Student: Which surface of the target, a DUF7662 domain-containing protein from Alphaproteobacteria, does this nanobody cover?

Target: MSAPRYARLRAYLAGLEGDPATLTFETIEEIVGGELPEAARADEDWWSNEPGQIVRRQTEGWLDAGYIVADVDLERGVARFVED

Starting nanobody: QVQLVESGGGSVQPGESLRLSCQASGRFYGPLINAWYRQAPGKQRELVARILIGDETNYGDSAWGRFTISRDNTRNTVYLQMTSLNVEDTAVYYCNGLFVDPVNPDSVEPYWGRGTQVTVSS

A model of the two together, with the target as the first chain:
């Protein structure tokens, strides 16, 4: 199994030119070409926009495109991205 | 490398319809996004329609519910069905796509067609 390629998510969101995107976890996995880690499905903090004490690799996928995660619904497996 | 070729442009009268096609060829996975843009003389290029992975669609303000983007993945072709055309729709229409490079799968690259002219005049 490949690790997710968050640079693909960055390119995808950049291609939306500021439009919001609501993506299921399954769609995100299709974009990044790999499975999201269990933490993404279980812990809302995984989706945090703050850099924190530890650099989060997944934030490359949205912060570097000029987006933030506005909402995540772990029960439905959906994340909403908006232009920062 | 991907090549995108538009077709179906032409001259029509107000109120008429056109269907644009864009065929992708080359080596690629995807696309993650397909889109149509347009540029009228002296204006900035603007989004007309976008079809995303999973077939969700977005439309620019200029479409006004008159245009429909669709895709046939078995033919690697994206369509723009345009109805109720008016003179403000006169522009060069460009196909755009975001594709995964099969040789370098970390790389995702946008490609543009050369455009097809649509002219709406009385």
């Amino acid at each position: 199994m490949s690790a997710p390629r968050y640079a693909r998510l960055r390119a995808y969101l950049a291609g939306l030119e500021g439009d919001p995107a609501t993506l299921t976890f399954e769609t995100i996995e299709e974009i990044v070409g790999g499975e999201l880690p269990e933490a993404a499905r279980a812990d809302e903090d995984w989706w945090s926009n703050e850099p924190g004490q530890i650099v989060r690799r997944q934030t490359e996928g949205w912060l570097d495109a000029g987006y933030i995660v506005a909402d995540v619904d772990l029960e439905r497996g959906v994340a909403r991205f908006v232009e920062d | 490398q991907v090549q995108l070729v538009e077709s179906g442009g032409g001259s029509v009268q107000p109120g008429e319809s056109l269907r644009l096609s864009c065929q992708a060829s080359g080596r690629f996975y995807g696309p993650l996004i397909n889109a149509w843009y347009r540029q009228a003389p002296g204006k900035q290029r603007e989004l007309v329609a976008r079809i995303l992975i999973g077939d969700e669609t977005n439309y620019g303000d200029s479409a006004w519910g008159r245009f429909t983007i669709s895709r046939d993945n078995t033919r690697n072709t994206v369509y723009l069905q345009m109805t109720s055309l008016n003179v403000e729709d006169t522009a060069v229409y460009y196909c755009n796509g975001l594709f995964v490079d099969p040789v370098n799968p970390d790389s995702v690259e946008p490609y543009w067609g050369r455009g097809t002219q649509v002219t709406v005049s009385s």

Tutor: A mostly helical patch. The target offers basic Arg5 and Arg8, a largely nonpolar area around Tyr12, Gly15, Leu16 and Ile31, and acidic Glu17 and Asp19 in a loop. Structures and outcomes here are all computed, with nothing measured at the bench. Numbering runs sequentially along each chain, and each candidate is built on the best design so far, the parent.

Student: What does R50Y+L52M do?

Tutor: It is predicted to be strongly deleterious. In the parent, binder Arg50 and Leu52 rest against target Leu16, and Arg50 forms salt bridges with target Glu17 and Asp19. The candidate cannot be placed reliably. Losing the positive charge is a plausible cause, though methionine may contribute.

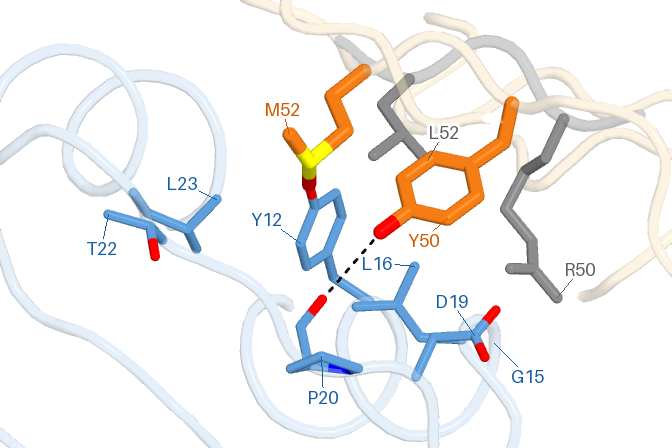
R50Y+L52M near target Tyr12, Leu16 and Asp19, with old side chains gray, new ones orange and target residues blue. Each close-up shows one of several predicted models, with close polar atoms joined by dashes; the text follows the consensus of the predictions, so the two can differ.

Student: And E56Y+D106E?

Tutor: The modelled interface deteriorates sharply. Binder position 56 loses its faint contact with target Thr22, while Glu106 lies against target Pro4 instead of pairing with Arg5, suggesting that length matters alongside charge. Binder Arg50 also loses its bridge to target Glu17.

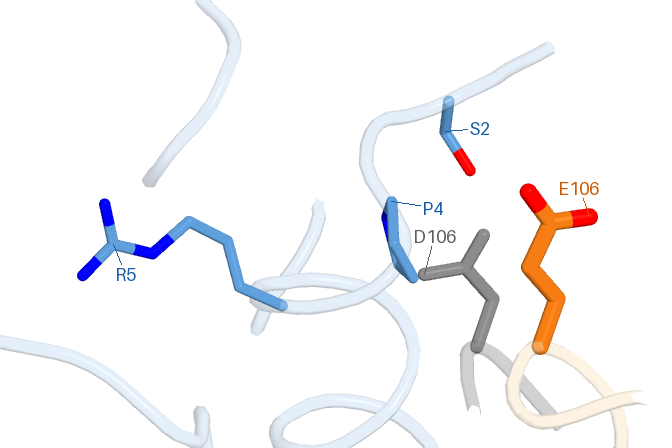
D106E beside target Ser2, Pro4 and Arg5.

Student: How about P105L+P110E?

Tutor: This is predicted to be beneficial and becomes the parent. Binder Leu105 keeps proline's backbone hydrogen bond to target Arg8 and adds packing against Arg5, whose long side chain can accommodate a nonpolar neighbour. Binder position 110 stays unengaged, and Arg50 gains a hydrogen bond to the target's Leu16 backbone. Either mutation could be responsible.

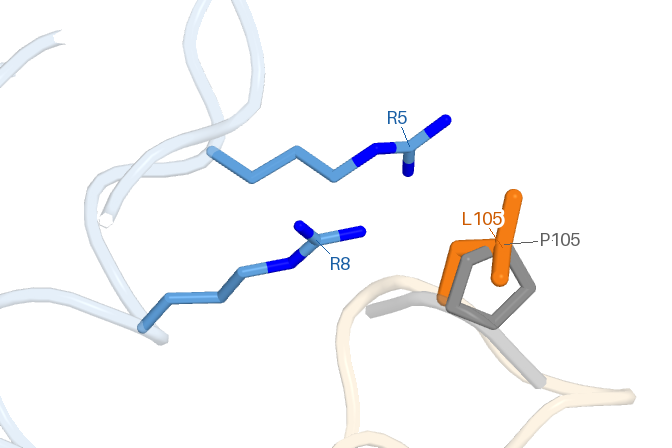
P105L with target Arg5 and Arg8.

Student: What follows from D106Y+V108F?

Tutor: A large deterioration of the modelled interface, leaving no dependable arrangement. Binder Asp106 pairs with target Arg5 in the parent, and Val108 fits against target Arg8 and Ala11. The aromatics remove that charge and may crowd the site.

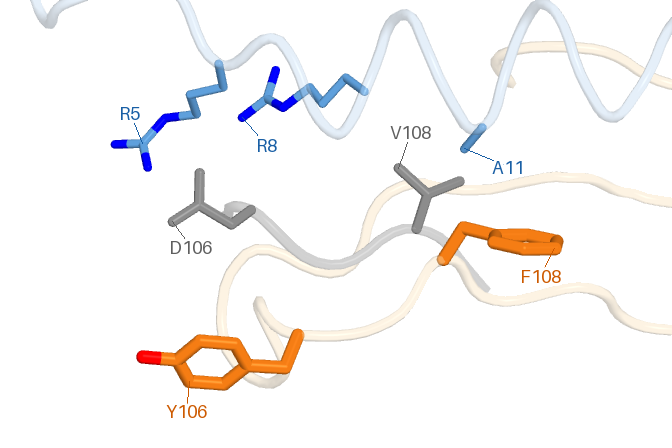
D106Y+V108F laid onto the parent's pose, near target Arg5, Arg8 and Ala11.

Student: And P102A+E109D?

Tutor: The modelled interface improves, so both mutations carry forward. Neither position consistently touches the target, before or after, though binder Asp106 gains packing against target Arg5. CDR3 may settle differently, but direct contacts do not explain the gain.

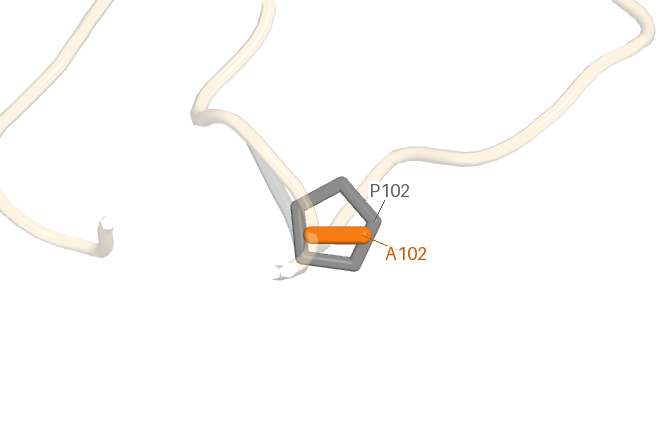
P102A, with no target residue close enough to draw.

Student: What about Y29F+L32Y+D106N+V108A?

Tutor: Together they are predicted to be highly deleterious, and the placement becomes uncertain. In the parent, binder Tyr29 grazes target Arg8, and Leu32 meets target Arg8 and Tyr12. Both change, while binder Asn106 lacks the charge for target Arg5 and Ala108 offers less packing surface. No single cause stands out.

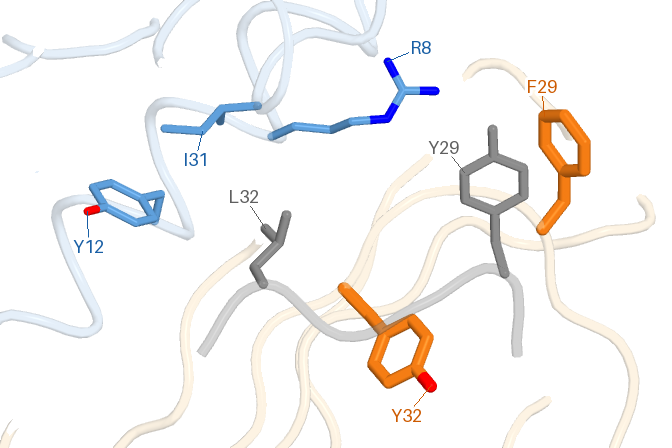
Y29F+L32Y near target Arg8, Tyr12 and Ile31.

Student: How does L32G+R50P+I53F+L98Y fare?

Tutor: The modelled interface deteriorates severely, with no trustworthy geometry. The binder loses Leu32's side chain and Arg50's charge. Rings also replace its Ile53, which nestles against target Tyr12, Glu30 and Ile31, and its Leu98, which skims target Ala11 and Gly15. Proline might additionally distort the backbone.

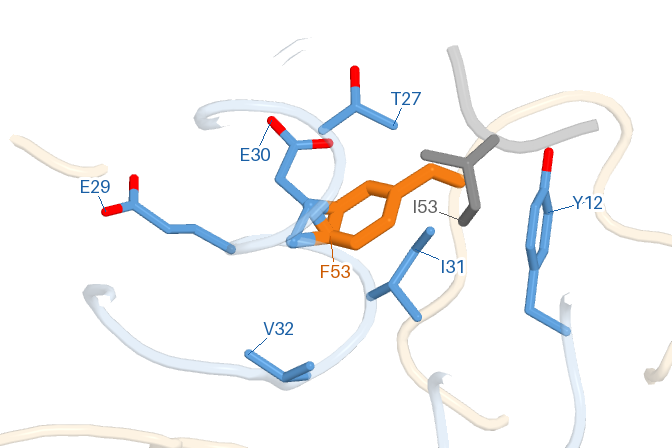
I53F among target Tyr12, Thr27, Glu30 and Ile31.

Student: And P31I+G54D+N58H+S107E?

Tutor: This candidate is predicted to be beneficial and takes over as parent. None of these positions has a steady contact beforehand. Now binder Asp54 reaches target Thr27, and His58 brushes target Leu16, Asp19 and Pro20, while binder Ile31 and Glu107 remain unengaged. Binder Arg50 gains a hydrogen bond to the target's Gly15 backbone, and Leu52 gains packing against target Tyr12 and Leu16. CDR2 seems better seated, but the credit belongs to the set.

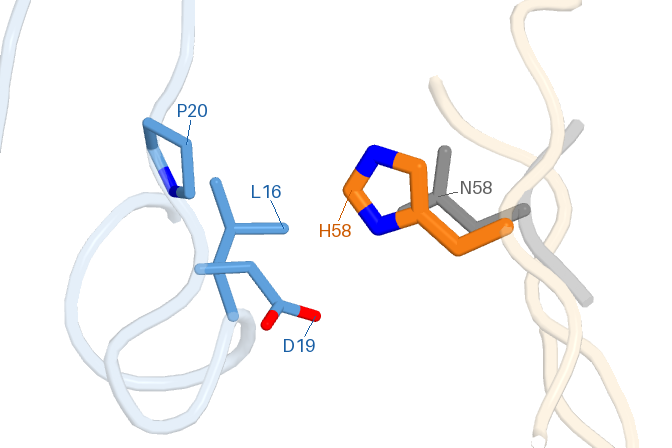
N58H beside target Leu16, Asp19 and Pro20.

Student: What does I53Y+D106W give?

Tutor: It is predicted to be very deleterious. Binder Tyr53 keeps isoleucine's partners and adds a backbone hydrogen bond to target Tyr12, and His58 gains a hydrogen bond to target Asp19. However, binder Trp106 abandons target Arg5 for Ala3, Leu105 also leaves Arg5, and Leu52 loses target Tyr12. Those losses apparently outweigh the new bonds.

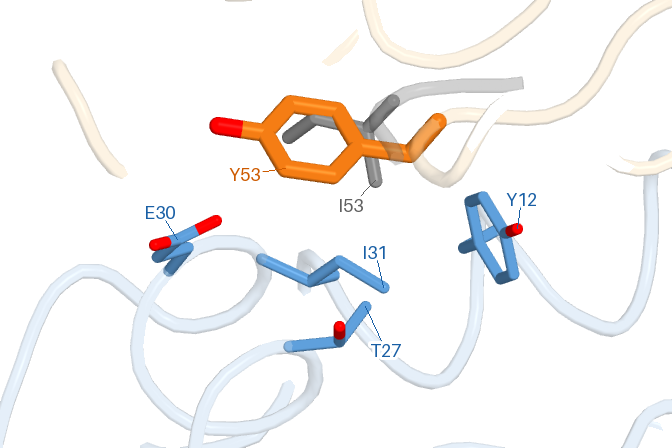
I53Y with target Tyr12, Thr27, Glu30 and Ile31.

Student: And I53F+L105R?

Tutor: Again the modelled interface deteriorates greatly. Binder Phe53 touches the same residues as isoleucine. Binder Arg105 retains the backbone bond to target Arg8, but neither it nor Asp106 packs against target Arg5 any longer. Repulsion between arginines is plausible, as is a poorer fit of the ring.

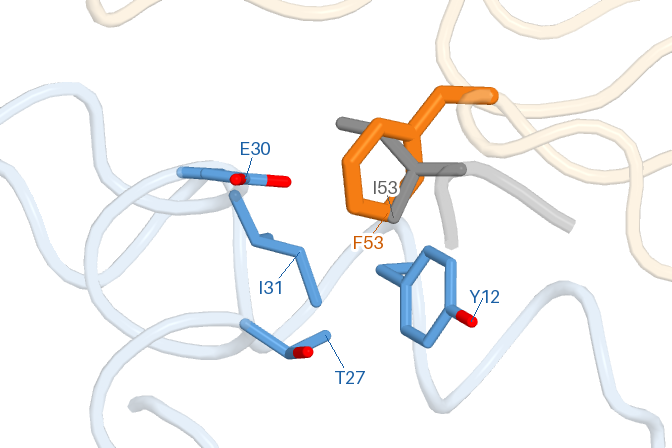
I53F beside target Tyr12, Thr27, Glu30 and Ile31.

Student: What happens with H58Y+L98I?

Tutor: The pair is predicted to be strongly deleterious. Binder Tyr58 turns a light touch on target Asp19 into packing, while Ile98 still skims target Ala11 and Gly15 but no longer Tyr12. Such modest shifts leave the large drop unexplained.

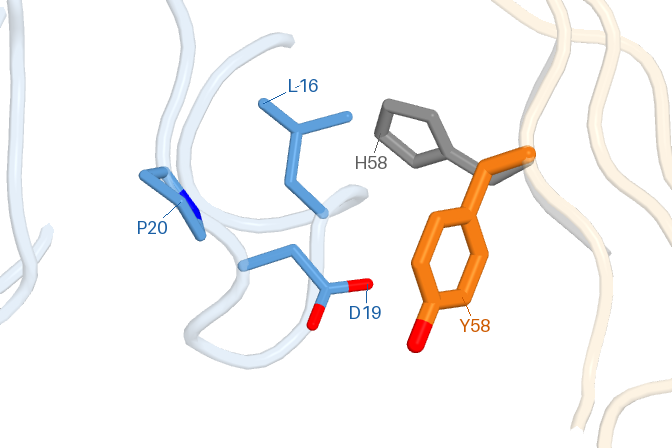
H58Y near target Leu16, Asp19 and Pro20.

Student: How about D54R+L105W?

Tutor: The modelled interface deteriorates steeply. Binder Arg54 stays against target Thr27, adding a hydrogen bond there and a salt bridge to target Glu30. Binder Trp105 preserves leucine's contacts. Nothing in these contacts accounts for the result, a reminder that extra interactions need not mean a better design.

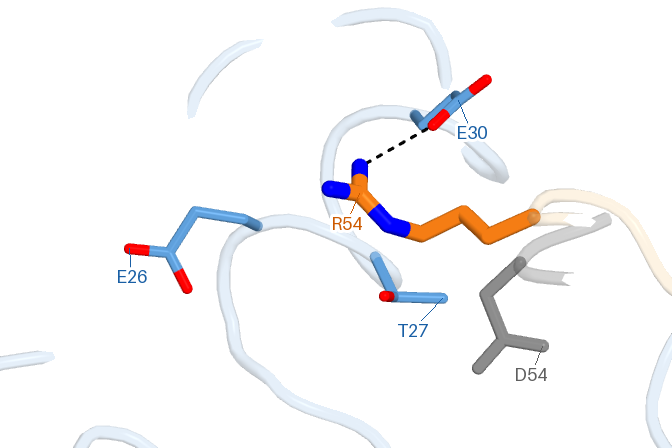
D54R with target Glu26, Thr27 and Glu30.

Student: And I33L+V100G+L105H+D106H?

Tutor: These mutations are predicted to be severely deleterious. Binder Leu33 keeps target Gly15 but loses Tyr12, and Gly100 hardly reaches target Arg8, where valine packs. Both histidines give up target Arg5, with His106 moving to target Pro4. Binder Leu52 and Asp54 also release target Tyr12 and Thr27 respectively, suggesting widespread loosening.

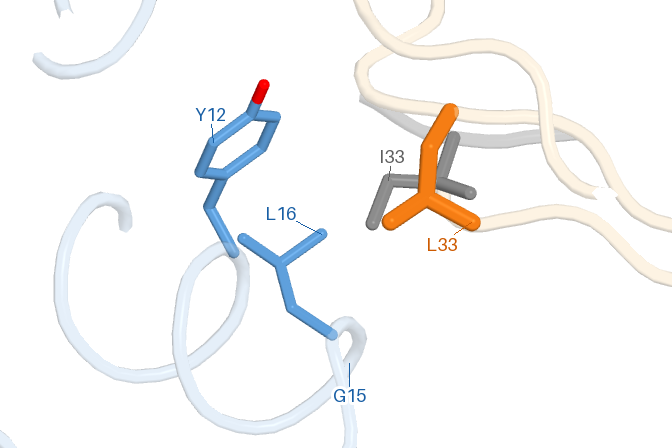
I33L beside target Tyr12, Gly15 and Leu16.

Student: What of G30L+H58Q?

Tutor: It is predicted to be neutral, so the parent stays. Binder Leu30 newly grazes target Arg8 and Glu30, Gln58 replaces histidine's light contacts with a hydrogen bond to the target's Pro20 backbone, and Ile33 gains target Leu16. These additions bring no evident net advantage.

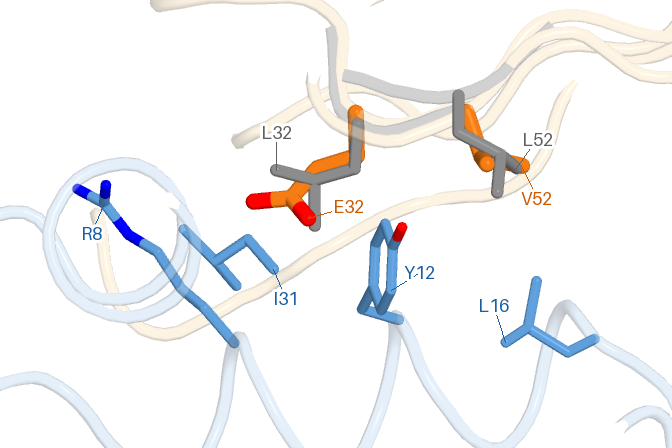
L32E+L52V laid onto the parent's pose, near target Arg8, Tyr12, Leu16 and Ile31.



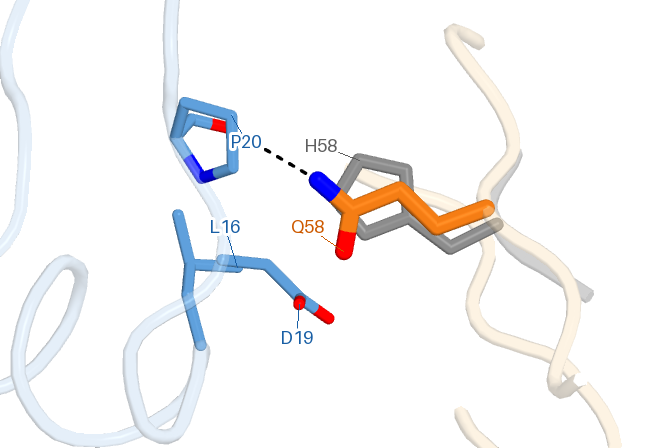
H58Q with target Leu16, Asp19 and Pro20.

Student: And L32E+L52V, which comes just before that candidate, from the same parent?

Tutor: The modelled interface deteriorates drastically, and no reliable placement emerges. Both binder leucines normally lean on target Tyr12, with Leu52 also covering target Leu16. Adding charge and shortening a side chain probably undermine this nonpolar packing.

Student: What does R50Y+L52Y+D54H+E56L do?

Tutor: It is predicted to be highly deleterious, with the docking left unresolved. Binder Glu56 has no stable contact to lose, but the other mutations remove the charge facing target Glu17 and Asp19 and put rings where the parent meets target Tyr12, Leu16 and Thr27. Both charge and shape may suffer.

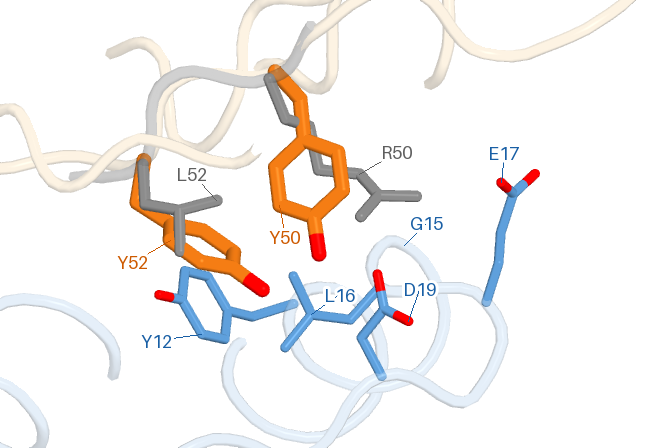
R50Y+L52Y laid onto the parent's pose, near target Tyr12, Leu16, Glu17 and Asp19.

Student: And L32P+I53T?

Tutor: The modelled interface deteriorates sharply, without a credible arrangement. Binder Leu32 and Ile53 both contact target Tyr12 in the parent. Proline constrains the backbone and threonine is smaller and more polar, so either could disrupt that packing.

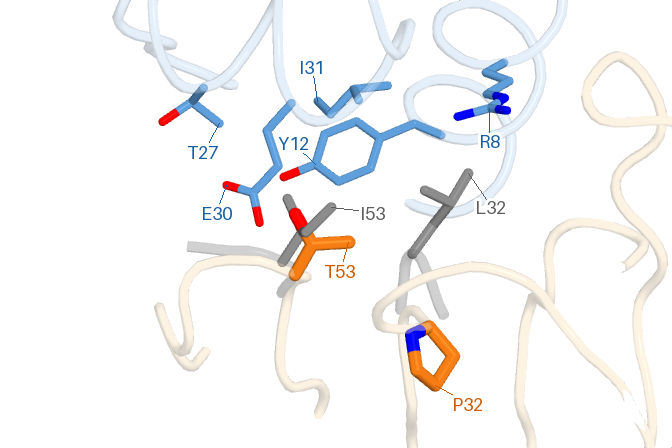
L32P+I53T laid onto the parent's pose, near target Tyr12, Glu30 and Ile31.

Student: Which design is best overall?

Tutor: The one carrying P31I+G54D+N58H+P102A+P105L+S107E+E109D+P110E. Its interface is confidently modelled and predicted to be far better than the starting one.

Final nanobody: QVQLVESGGGSVQPGESLRLSCQASGRFYGILINAWYRQAPGKQRELVARILIDDETHYGDSAWGRFTISRDNTRNTVYLQMTSLNVEDTAVYYCNGLFVDAVNLDEVDEYWGRGTQVTVSS

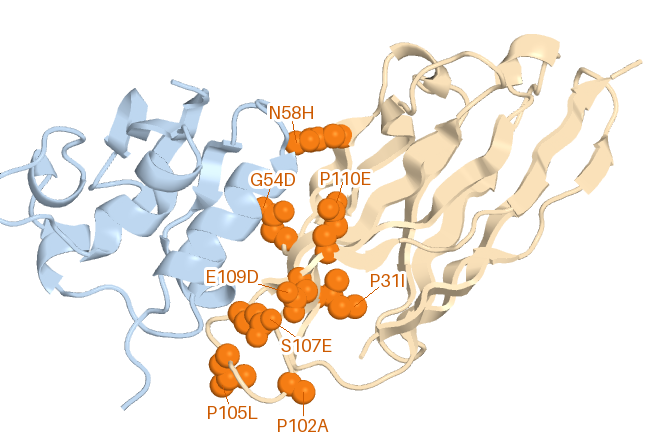
The final complex, with the target pale blue, the binder pale orange and side chains that differ from the start as orange spheres.

Student: So what does this target want from a binder?

Tutor: The predictions favor aliphatic packing supported by complementary charges. Binder Leu32, Ile33, Leu52 and Ile53 gather around target Tyr12, with Asp54 against target Thr27. Positive binder Arg50 pairs with target Glu17 and Asp19, and binder Tyr37 hydrogen-bonds to Glu17. In CDR3, short, acidic Asp106 and nonpolar Leu105 engage target Arg5, while Val100 and Val108 cover target Arg8.

They disfavor replacing binder Arg50 or Asp106, even the latter with glutamate, introducing rings or polar groups into the aliphatic cluster, and putting basic or aromatic residues at 105. Every candidate combines mutations, so these preferences for individual positions remain inferences.